# Mutations in a helical minibinder directed at PilT

A protein surface made mostly of polar side chains offers a binder little grease to bury, and every hydrogen bond or salt bridge must compete with water. The site on the twitching motility protein PilT from Flavobacteriaceae posed this problem: its helices carried serines and amides around a few hydrophobic residues, and its loops carried acids.

Target sequence, possibly a single domain: MLYLIDTNILITPHRKSNPIDIHPTYWNKMSEILERKDVISIDKVKNEIYRHKDVLFEWCEANVKDNFWQKSDIAISEYSEIQNWAQTQNYNQRALSEFADSENADPFILAYALNKLREDKIKISIVTLEVSDPNIIRAVKLPDVCLNFGIRYIDNNDFFREINAIF

Starting binder, 65 residues: NETPEQEAWPLMNKLAEAIKEGKSKEEIEALEKEVQEAAKKGGLKIQKKILKVLKEFAKEYEARQ

Structure prediction before any mutation:
Amino acid sequence: MLYLIDTNILITPHRKSNPIDIHPTYWNKMSEILERKDVISIDKVKNEIYRHKDVLFEWCEANVKDNFWQKSDIAISEYSEIQNWAQTQNYNQRALSEFADSENADPFILAYALNKLREDKIKISIVTLEVSDPNIIRAVKLPDVCLNFGIRYIDNNDFFREINAIF
Amino acid sequence: NETPEQEAWPLMNKLAEAIKEGKSKEEIEALEKEVQEAAKKGGLKIQKKILKVLKEFAKEYEARQ
């Protein structure tokens, strides 16, 4: 199983439940988790995190190796397919415009996972804190896209259980 | 008659495949032009954003030389 880490898996703990300055055990364990060969993310997620030049940026520079970040450009065809699909749904124009933004990592995460699932036949799970909302029109939610394309997704706690990570 | 969206999406998929396959710069630029014209006819602002992403991918593929 390959695990693909969404941006919010790193940002939300830092901003809310486990700030880096007062939760060293959590972030030391996260450093170990992110060194696993079966745990990756993509360049567009890196760009989202690195844009802020904050404490999380500094932590990633010190603790996350370059080979953790994969190039998402391999999934250009899947990216186009996912954007086309979103346009055929009942999302409003603001939701579609935000989903089409080049700085939004979500469609690139989805495209990367779909490429690996289809072309490499690799079992992959997206790890995200987003929650499915099948009737929403104001945002394209990552889990709802996953459900349409047959992409597995799990939250952080299920991810930690699957890899036997104990904090 | 097809809607502007129905005309633009096949061209966008064709552009994505041409970039992935490493088609010539001339071929890619011609497809980019076709996509832009189709999106312009329909007032398709979101398709223009997606075209910008595909152009950035094309630059990434070219830079790998």

The binder faced the target with the first and third of its three helices. Each candidate was made from the best design so far, called the template, and compared with it. All structures and outcomes here came from computation, and none was measured at the bench.

## Candidate 1: A16Q/E56Q/F57S

A16Q/E56Q/F57S was predicted to weaken binding greatly, and the complex could not be modelled reliably. In the template, binder F57 lay against target D73, I76, Y79 and F108, binder A16 met target I76, and binder E56 only grazed the site. Polar replacements beside the hydrophobic patch were a plausible cause, although the mutations were not separated. The starting design remained the template.

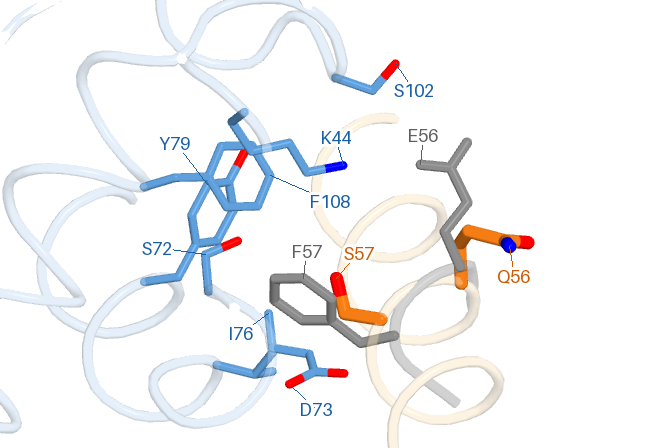
F57S and E56Q near target K44, I76, Y79 and F108, with old side chains gray, new ones orange and target residues blue. Only one of the repeated predictions is pictured each time, with dashes for its possible hydrogen bonds; the text goes by what most predictions agree on, which may be fewer bonds.

## Candidate 2: I19V/R64Y

A large predicted loss of binding followed I19V/R64Y, which also left the binder's placement uncertain. Valine shortened a side chain that had reached target I76. Tyrosine removed the charge that had paired with target D73, though that charge had also sat near the like-charged target K71. Either loss may have mattered, and neither mutation was kept.

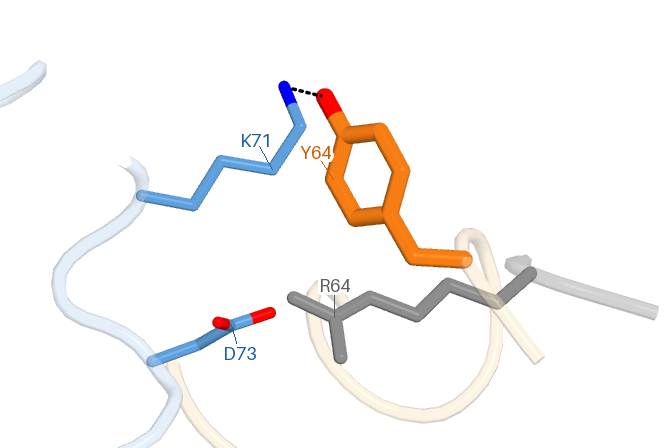
R64Y beside target K71 and D73.

## Candidate 3: W9L/V53Y

W9L/V53Y was predicted to weaken binding sharply and gave no dependable model. Binder W9 had covered target Q83, N84 and Q87, while binder V53 fitted against target Y79, S102 and F108. Leucine offered less surface than the indole, and tyrosine may have been too large for the valine's niche. The template was unchanged.

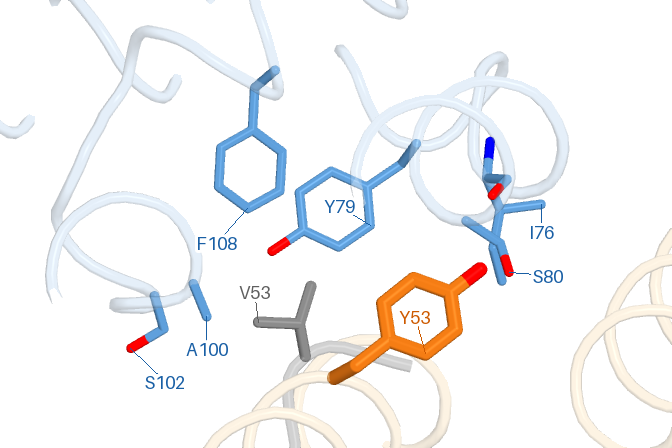
V53Y laid onto the earlier design's pose, among target I76, Y79, S102 and F108.

## Candidate 4: E17K/K40E

This pair of charge reversals, E17K/K40E, was predicted to strengthen binding. Binder position 17 gave up its hydrogen bond to target S77, and neither new side chain held a lasting target contact. Elsewhere, binder W9 gained a hydrogen bond to target Q87. A lysine in helix 1 might have suited the acidic surroundings, but the contacts did not clearly explain the gain. Both mutations entered the template.

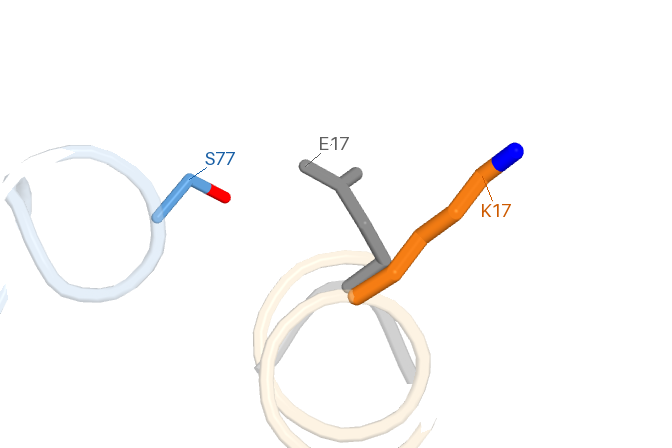
E17K beside target S77.

## Candidate 5: Q47M/I50P

With Q47M/I50P, binding was predicted to weaken. Methionine could not reproduce the hydrogen bond from binder Q47 to target Q87, and the salt bridge between binder K20 and target E119 also disappeared. Proline still touched target Q83 and A100, as isoleucine had, but it lacks a backbone NH and may have strained helix 3. The pair was discarded.

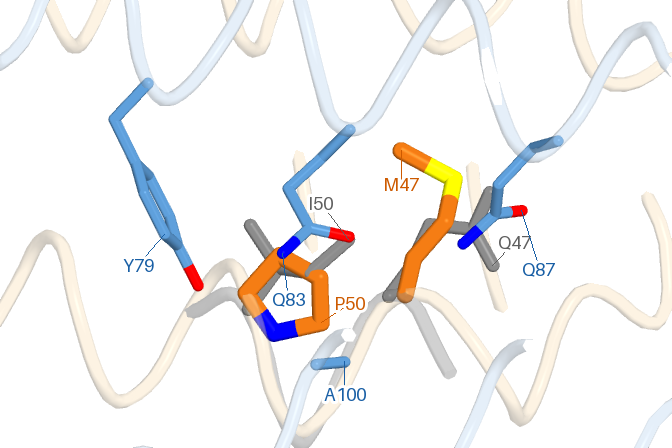
I50P and Q47M near target Q83, Q87 and A100.

## Candidate 6: K45I/K49N/E56I

Binding was predicted to weaken markedly with K45I/K49N/E56I. Binder K49 had hydrogen-bonded to the backbone and side chain of target S97 and rested on target A100, whereas asparagine scarcely reached either. Binder I56 found target F108, and position 45 stayed clear of the target. The W9 bond to target Q87 and the I46 contact with target S97 were lost too, so the damage may have been spread across the interface. Nothing was carried forward.

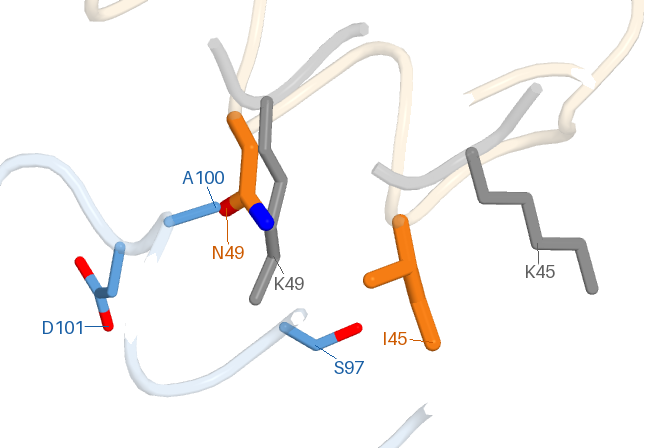
K49N and K45I near target S97, A100 and D101.

## Candidate 7: A16L/K49S/L54F

A16L/K49S/L54F left predicted binding essentially unchanged. Binder L16 kept the contact with target I76, and binder F54 touched both I76 and S80 of the target. Serine at 49 still met target A100 but lost the bonds to target S97, so those bonds were either dispensable or offset by the larger hydrophobic residues. Binder K20 traded its salt bridge with target E119 for a hydrogen bond to target S77. The template stayed as it was.

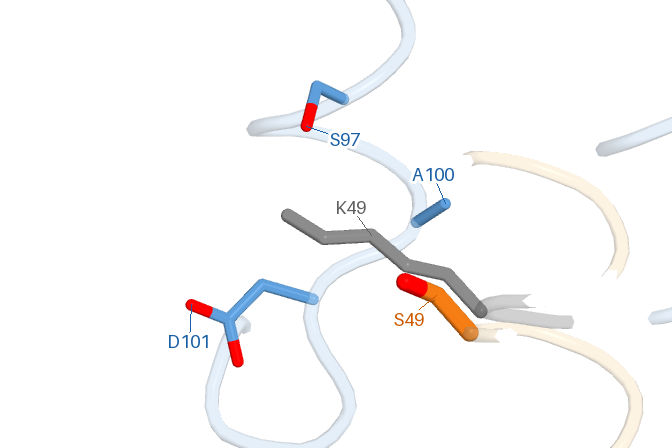
K49S near target S97, A100 and D101.

## Candidate 8: K20Y/E56R/E60D

K20Y/E56R/E60D was predicted to weaken binding substantially. Tyrosine at binder position 20 retained contact with target I76 but forfeited the salt bridge to target E119. Arginine at 56 placed a positive charge near target K44, a likely repulsion. The shorter D60 drew back from the like-charged target D73, but any relief was evidently outweighed, and binder W9 lost its bond to target Q87. These mutations were dropped.

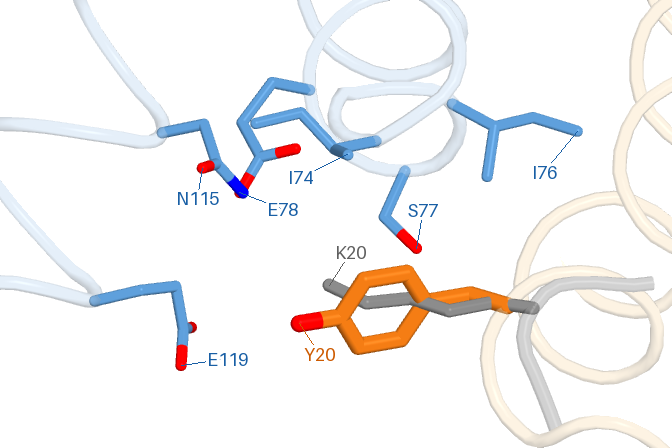
K20Y near target I76, S77 and E119.

## Candidate 9: A16R/Y61W

For A16R/Y61W, the prediction was much weaker binding, with no trustworthy arrangement of the two chains. Arginine put a charge against target I76, where alanine and leucine had both been accommodated. Tryptophan removed the hydroxyl with which binder Y61 had probably bonded to the backbone of target D73. Either could have unseated the binder, and the template was retained.

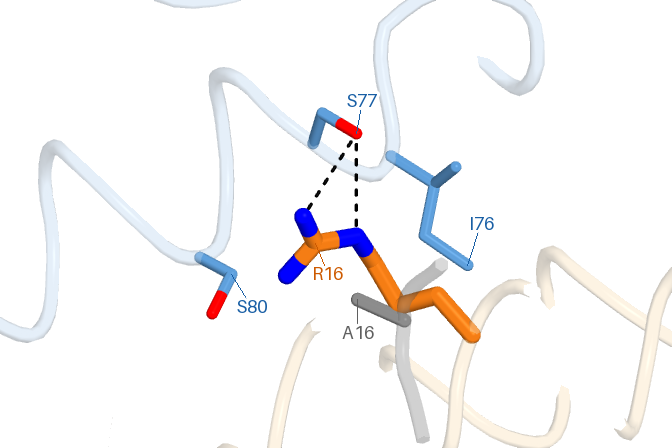
A16R beside target I76, S77 and S80.

## Candidate 10: N1S/P10Q/G43D

N1S/P10Q/G43D was predicted to strengthen binding greatly. The new side chains did little directly: binder S1 had no stable contact, Q10 brushed target N84, and D43 brushed target Q93. Helix 1, however, sat differently. Binder W9 left target Q87 and reached target Y79, binder E5 took over at Q87, and binder M12 settled against target S80, to which binder N13 no longer bonded.

In helix 3, binder K49, K52 and E56 now formed salt bridges with target D101, E103 and K44, respectively. Removing a proline from helix 1 or a flexible glycine from the loop may have allowed this fit, but no mutation was tested alone. This candidate became the template.

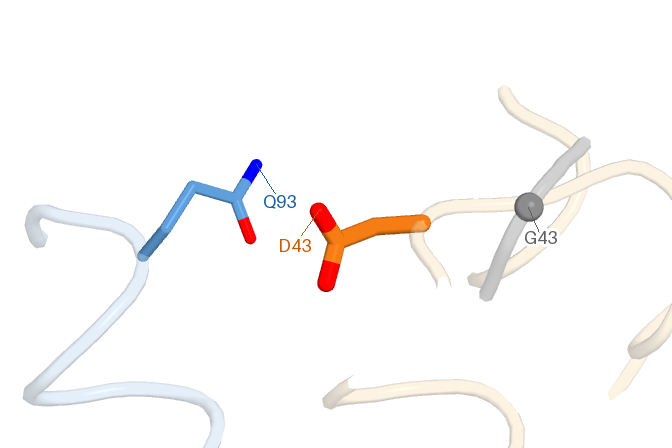
G43D beside target Q93, with the old binder laid onto the new pose.

## Candidate 11: E2L/N13H/K49N

A steep fall in predicted binding accompanied E2L/N13H/K49N. Histidine lost the hydrogen bond that binder N13 now made to target S77. Asparagine at 49 stayed on target A100 but could not form the salt bridge to target D101, and position 2 remained away from the target. The binder shifted, pulling its W9 off target Y79 and S80. The mutations were not adopted.

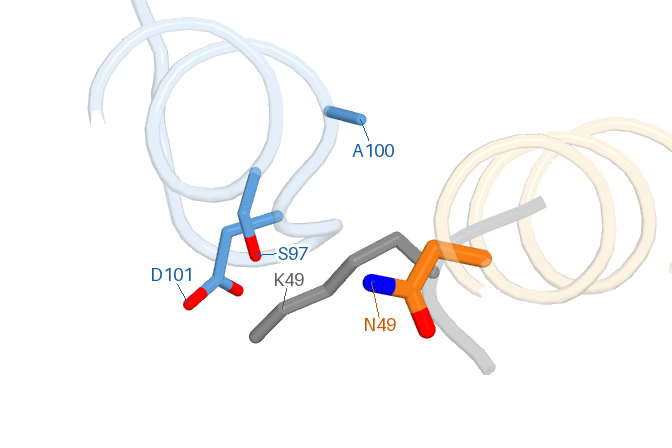
K49N near target S97, A100 and D101.

## Candidate 12: E5P/N13H

E5P/N13H was likewise predicted to weaken binding greatly. Binder E5 had leaned on target Q87 and binder N13 had bonded to target S77, but neither replacement held a contact. The binder moved, with W9 returning from target Y79 to Q87 and M12 leaving target S80. Helix 1 thus appeared to lose its new seating, and the template stood.

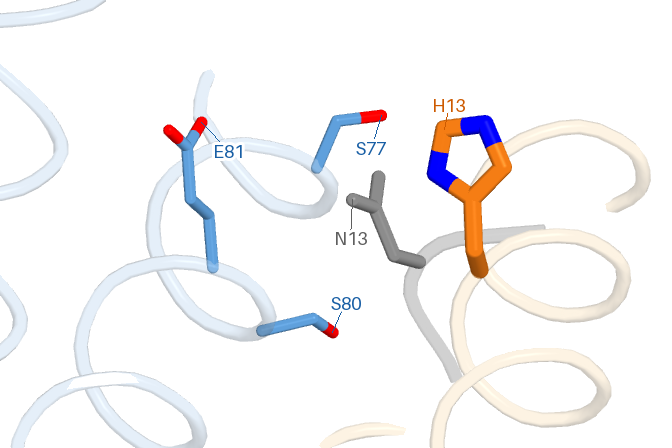
N13H near target S77, S80 and E81.

## Candidate 13: K45I/K49N

On this template, K45I/K49N was predicted to weaken binding severely. Binder K45 had only skimmed target S97, so the lost salt bridge between binder K49 and target D101 was the likelier cause, although both mutations removed positive charge. The binder again shifted, and its W9 left target Y79 and S80. The pair was set aside.

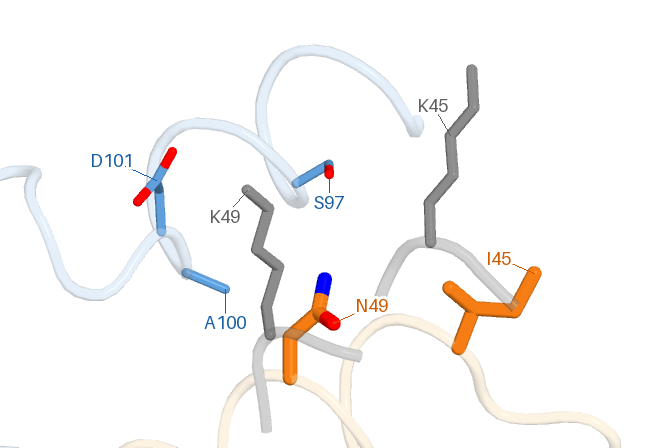
K49N and K45I near target S97, A100 and D101.

## Candidate 14: E5P/N13H/E29D

Predicted binding was far weaker with E5P/N13H/E29D. Binder position 29, in helix 2, made no lasting target contact before or after, and its mutation did not rescue the pair from candidate 12. Binder H13 lay against target S80 instead of bonding to S77, P5 missed target Q87, and the displaced binder lost its W9 contact with target Y79. The template was kept.

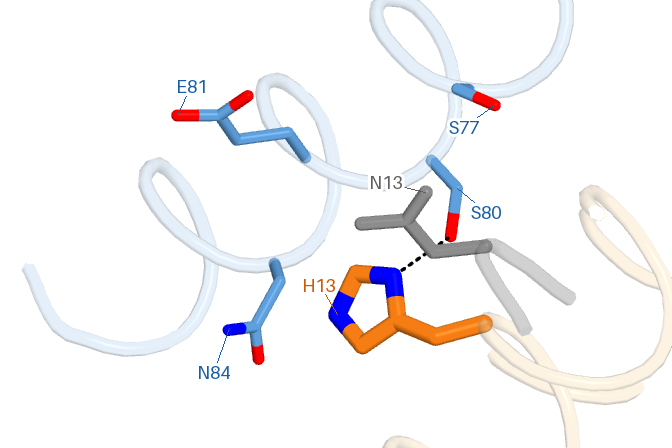
N13H near target S77, S80, E81 and N84.

## Candidate 15: W9Y/K20H/K49N

W9Y/K20H/K49N was predicted to weaken binding heavily, and no reliable complex emerged. Binder W9 had spanned target Y79, S80, Q83 and N84, a surface that the smaller tyrosine ring might not cover. Binder K20 had been marginal in this template, but K49N again removed the partner of target D101, so the tyrosine could not be blamed alone. None of these mutations was retained.

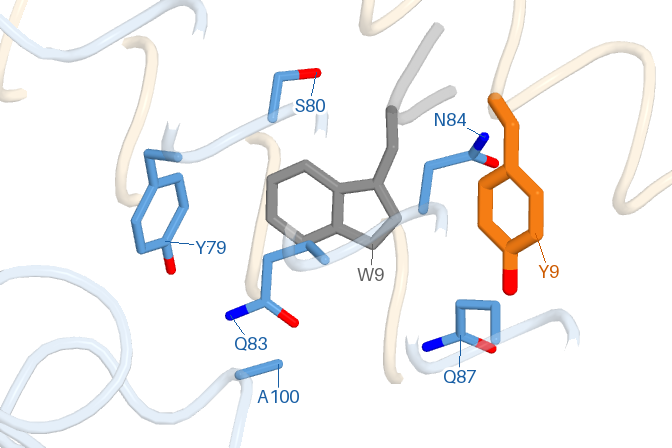
W9Y among target Y79, S80, Q83 and N84.

## Candidate 16: D43Q/K45H/F57M

The combination D43Q/K45H/F57M was predicted to weaken binding considerably. Binder positions 43 and 45 lost their faint contacts with target Q93 and S97. Methionine at 57 touched target D73, A75, I76, Y79 and F108, where phenylalanine had met only I76. That wider contact came with a shifted binder whose W9 had left target Y79 and S80, which may have cost more than it gained. The template did not change.

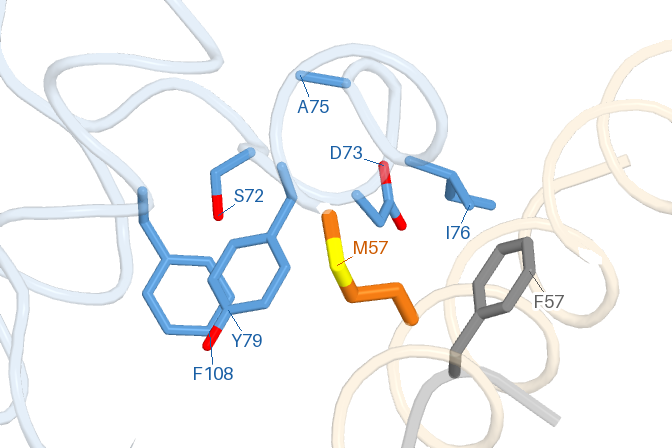
F57M among target D73, A75, I76, Y79 and F108.

## Candidate 17: K45L/I46A/K52Q

Much weaker binding was predicted for K45L/I46A/K52Q. Alanine at binder position 46 still reached target L96 but no longer S97, and neutral Q52 lost the salt bridge to target E103. Leucine at 45 grazed target S97 much as lysine had. The binder shifted, plausibly because helix 3 had lost both bulk and charge, and the candidate was discarded.

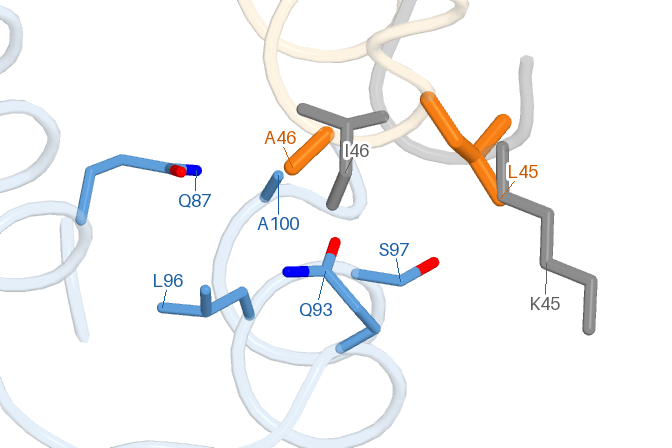
I46A and K45L near target Q93, L96 and S97.

## Candidate 18: K49N/E56I

K49N/E56I was predicted to weaken binding by a wide margin. Asparagine lost the salt bridge to target D101, while isoleucine lost both the salt bridge to target K44 and the hydrogen bond to target S102. Binder I19 and I50 gained contacts in the shifted complex, but these apparently did not replace the charge pairs or the helix 1 contacts with target Y79, S80 and Q87. Neither mutation was kept.

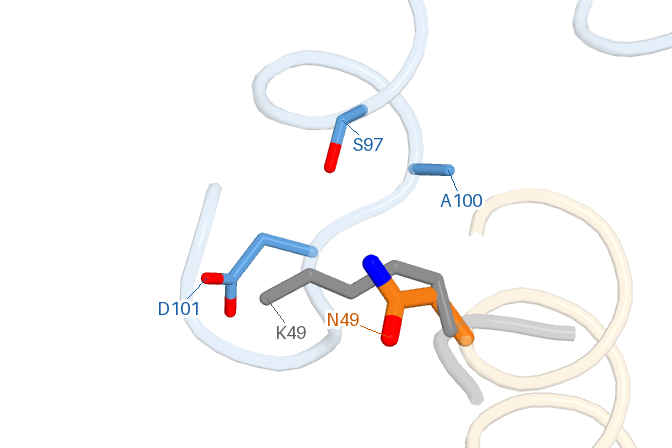
K49N near target S97, A100 and D101.

## The final design

Candidate 10 was the best design overall. It carried N1S/P10Q/E17K/K40E/G43D, was predicted to bind far more strongly than the starting design, and had a confidently modelled interface.

Final sequence: SETPEQEAWQLMNKLAKAIKEGKSKEEIEALEKEVQEAAEKGDLKIQKKILKVLKEFAKEYEARQ

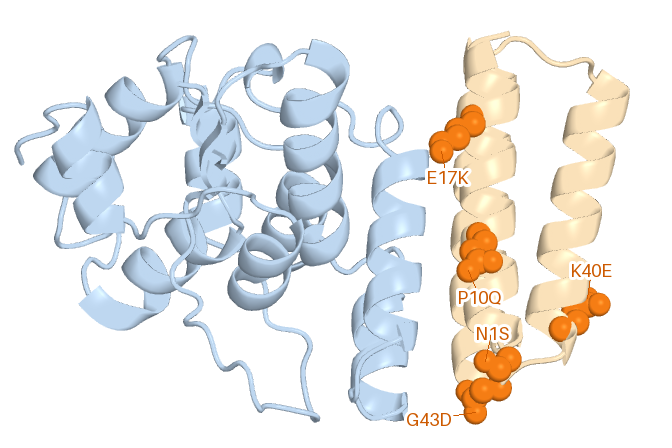
The final complex, with the target pale blue, the binder pale orange and side chains that differ from the start as orange spheres.

## What the predictions favored at this site

Because mutations came in groups, the preferences at single positions remained inferences. In binder helix 1, the predictions favored a broad aromatic W9 over target Y79, S80, Q83 and N84, supported by E5 at target Q87 and M12 at target S80. They also favored a compact hydrogen-bonding N13 at target S77 and a nonpolar residue at 16 against target I76.

In binder helix 3, they favored hydrophobic I46, V53 and F57 against target L96, Y79 and I76, respectively. Matched charges surrounded these contacts: binder K49 with target D101, K52 with E103, E56 with K44, and R64 with D73. The mutations that accompanied gains all lay at the margin of the interface or outside it.

The predictions disfavored candidates with proline at binder positions 5 or 50, a smaller side chain at 9, histidine at 13, glutamine or arginine at 16, or loss of the acid at 56. Every candidate with K49N fared much worse, although one with K49S was neutral on an earlier template. Above all, the predictions favored keeping the binder's W9 seated on target Y79 and its helix 3 charges paired, even over new hydrophobic contacts elsewhere.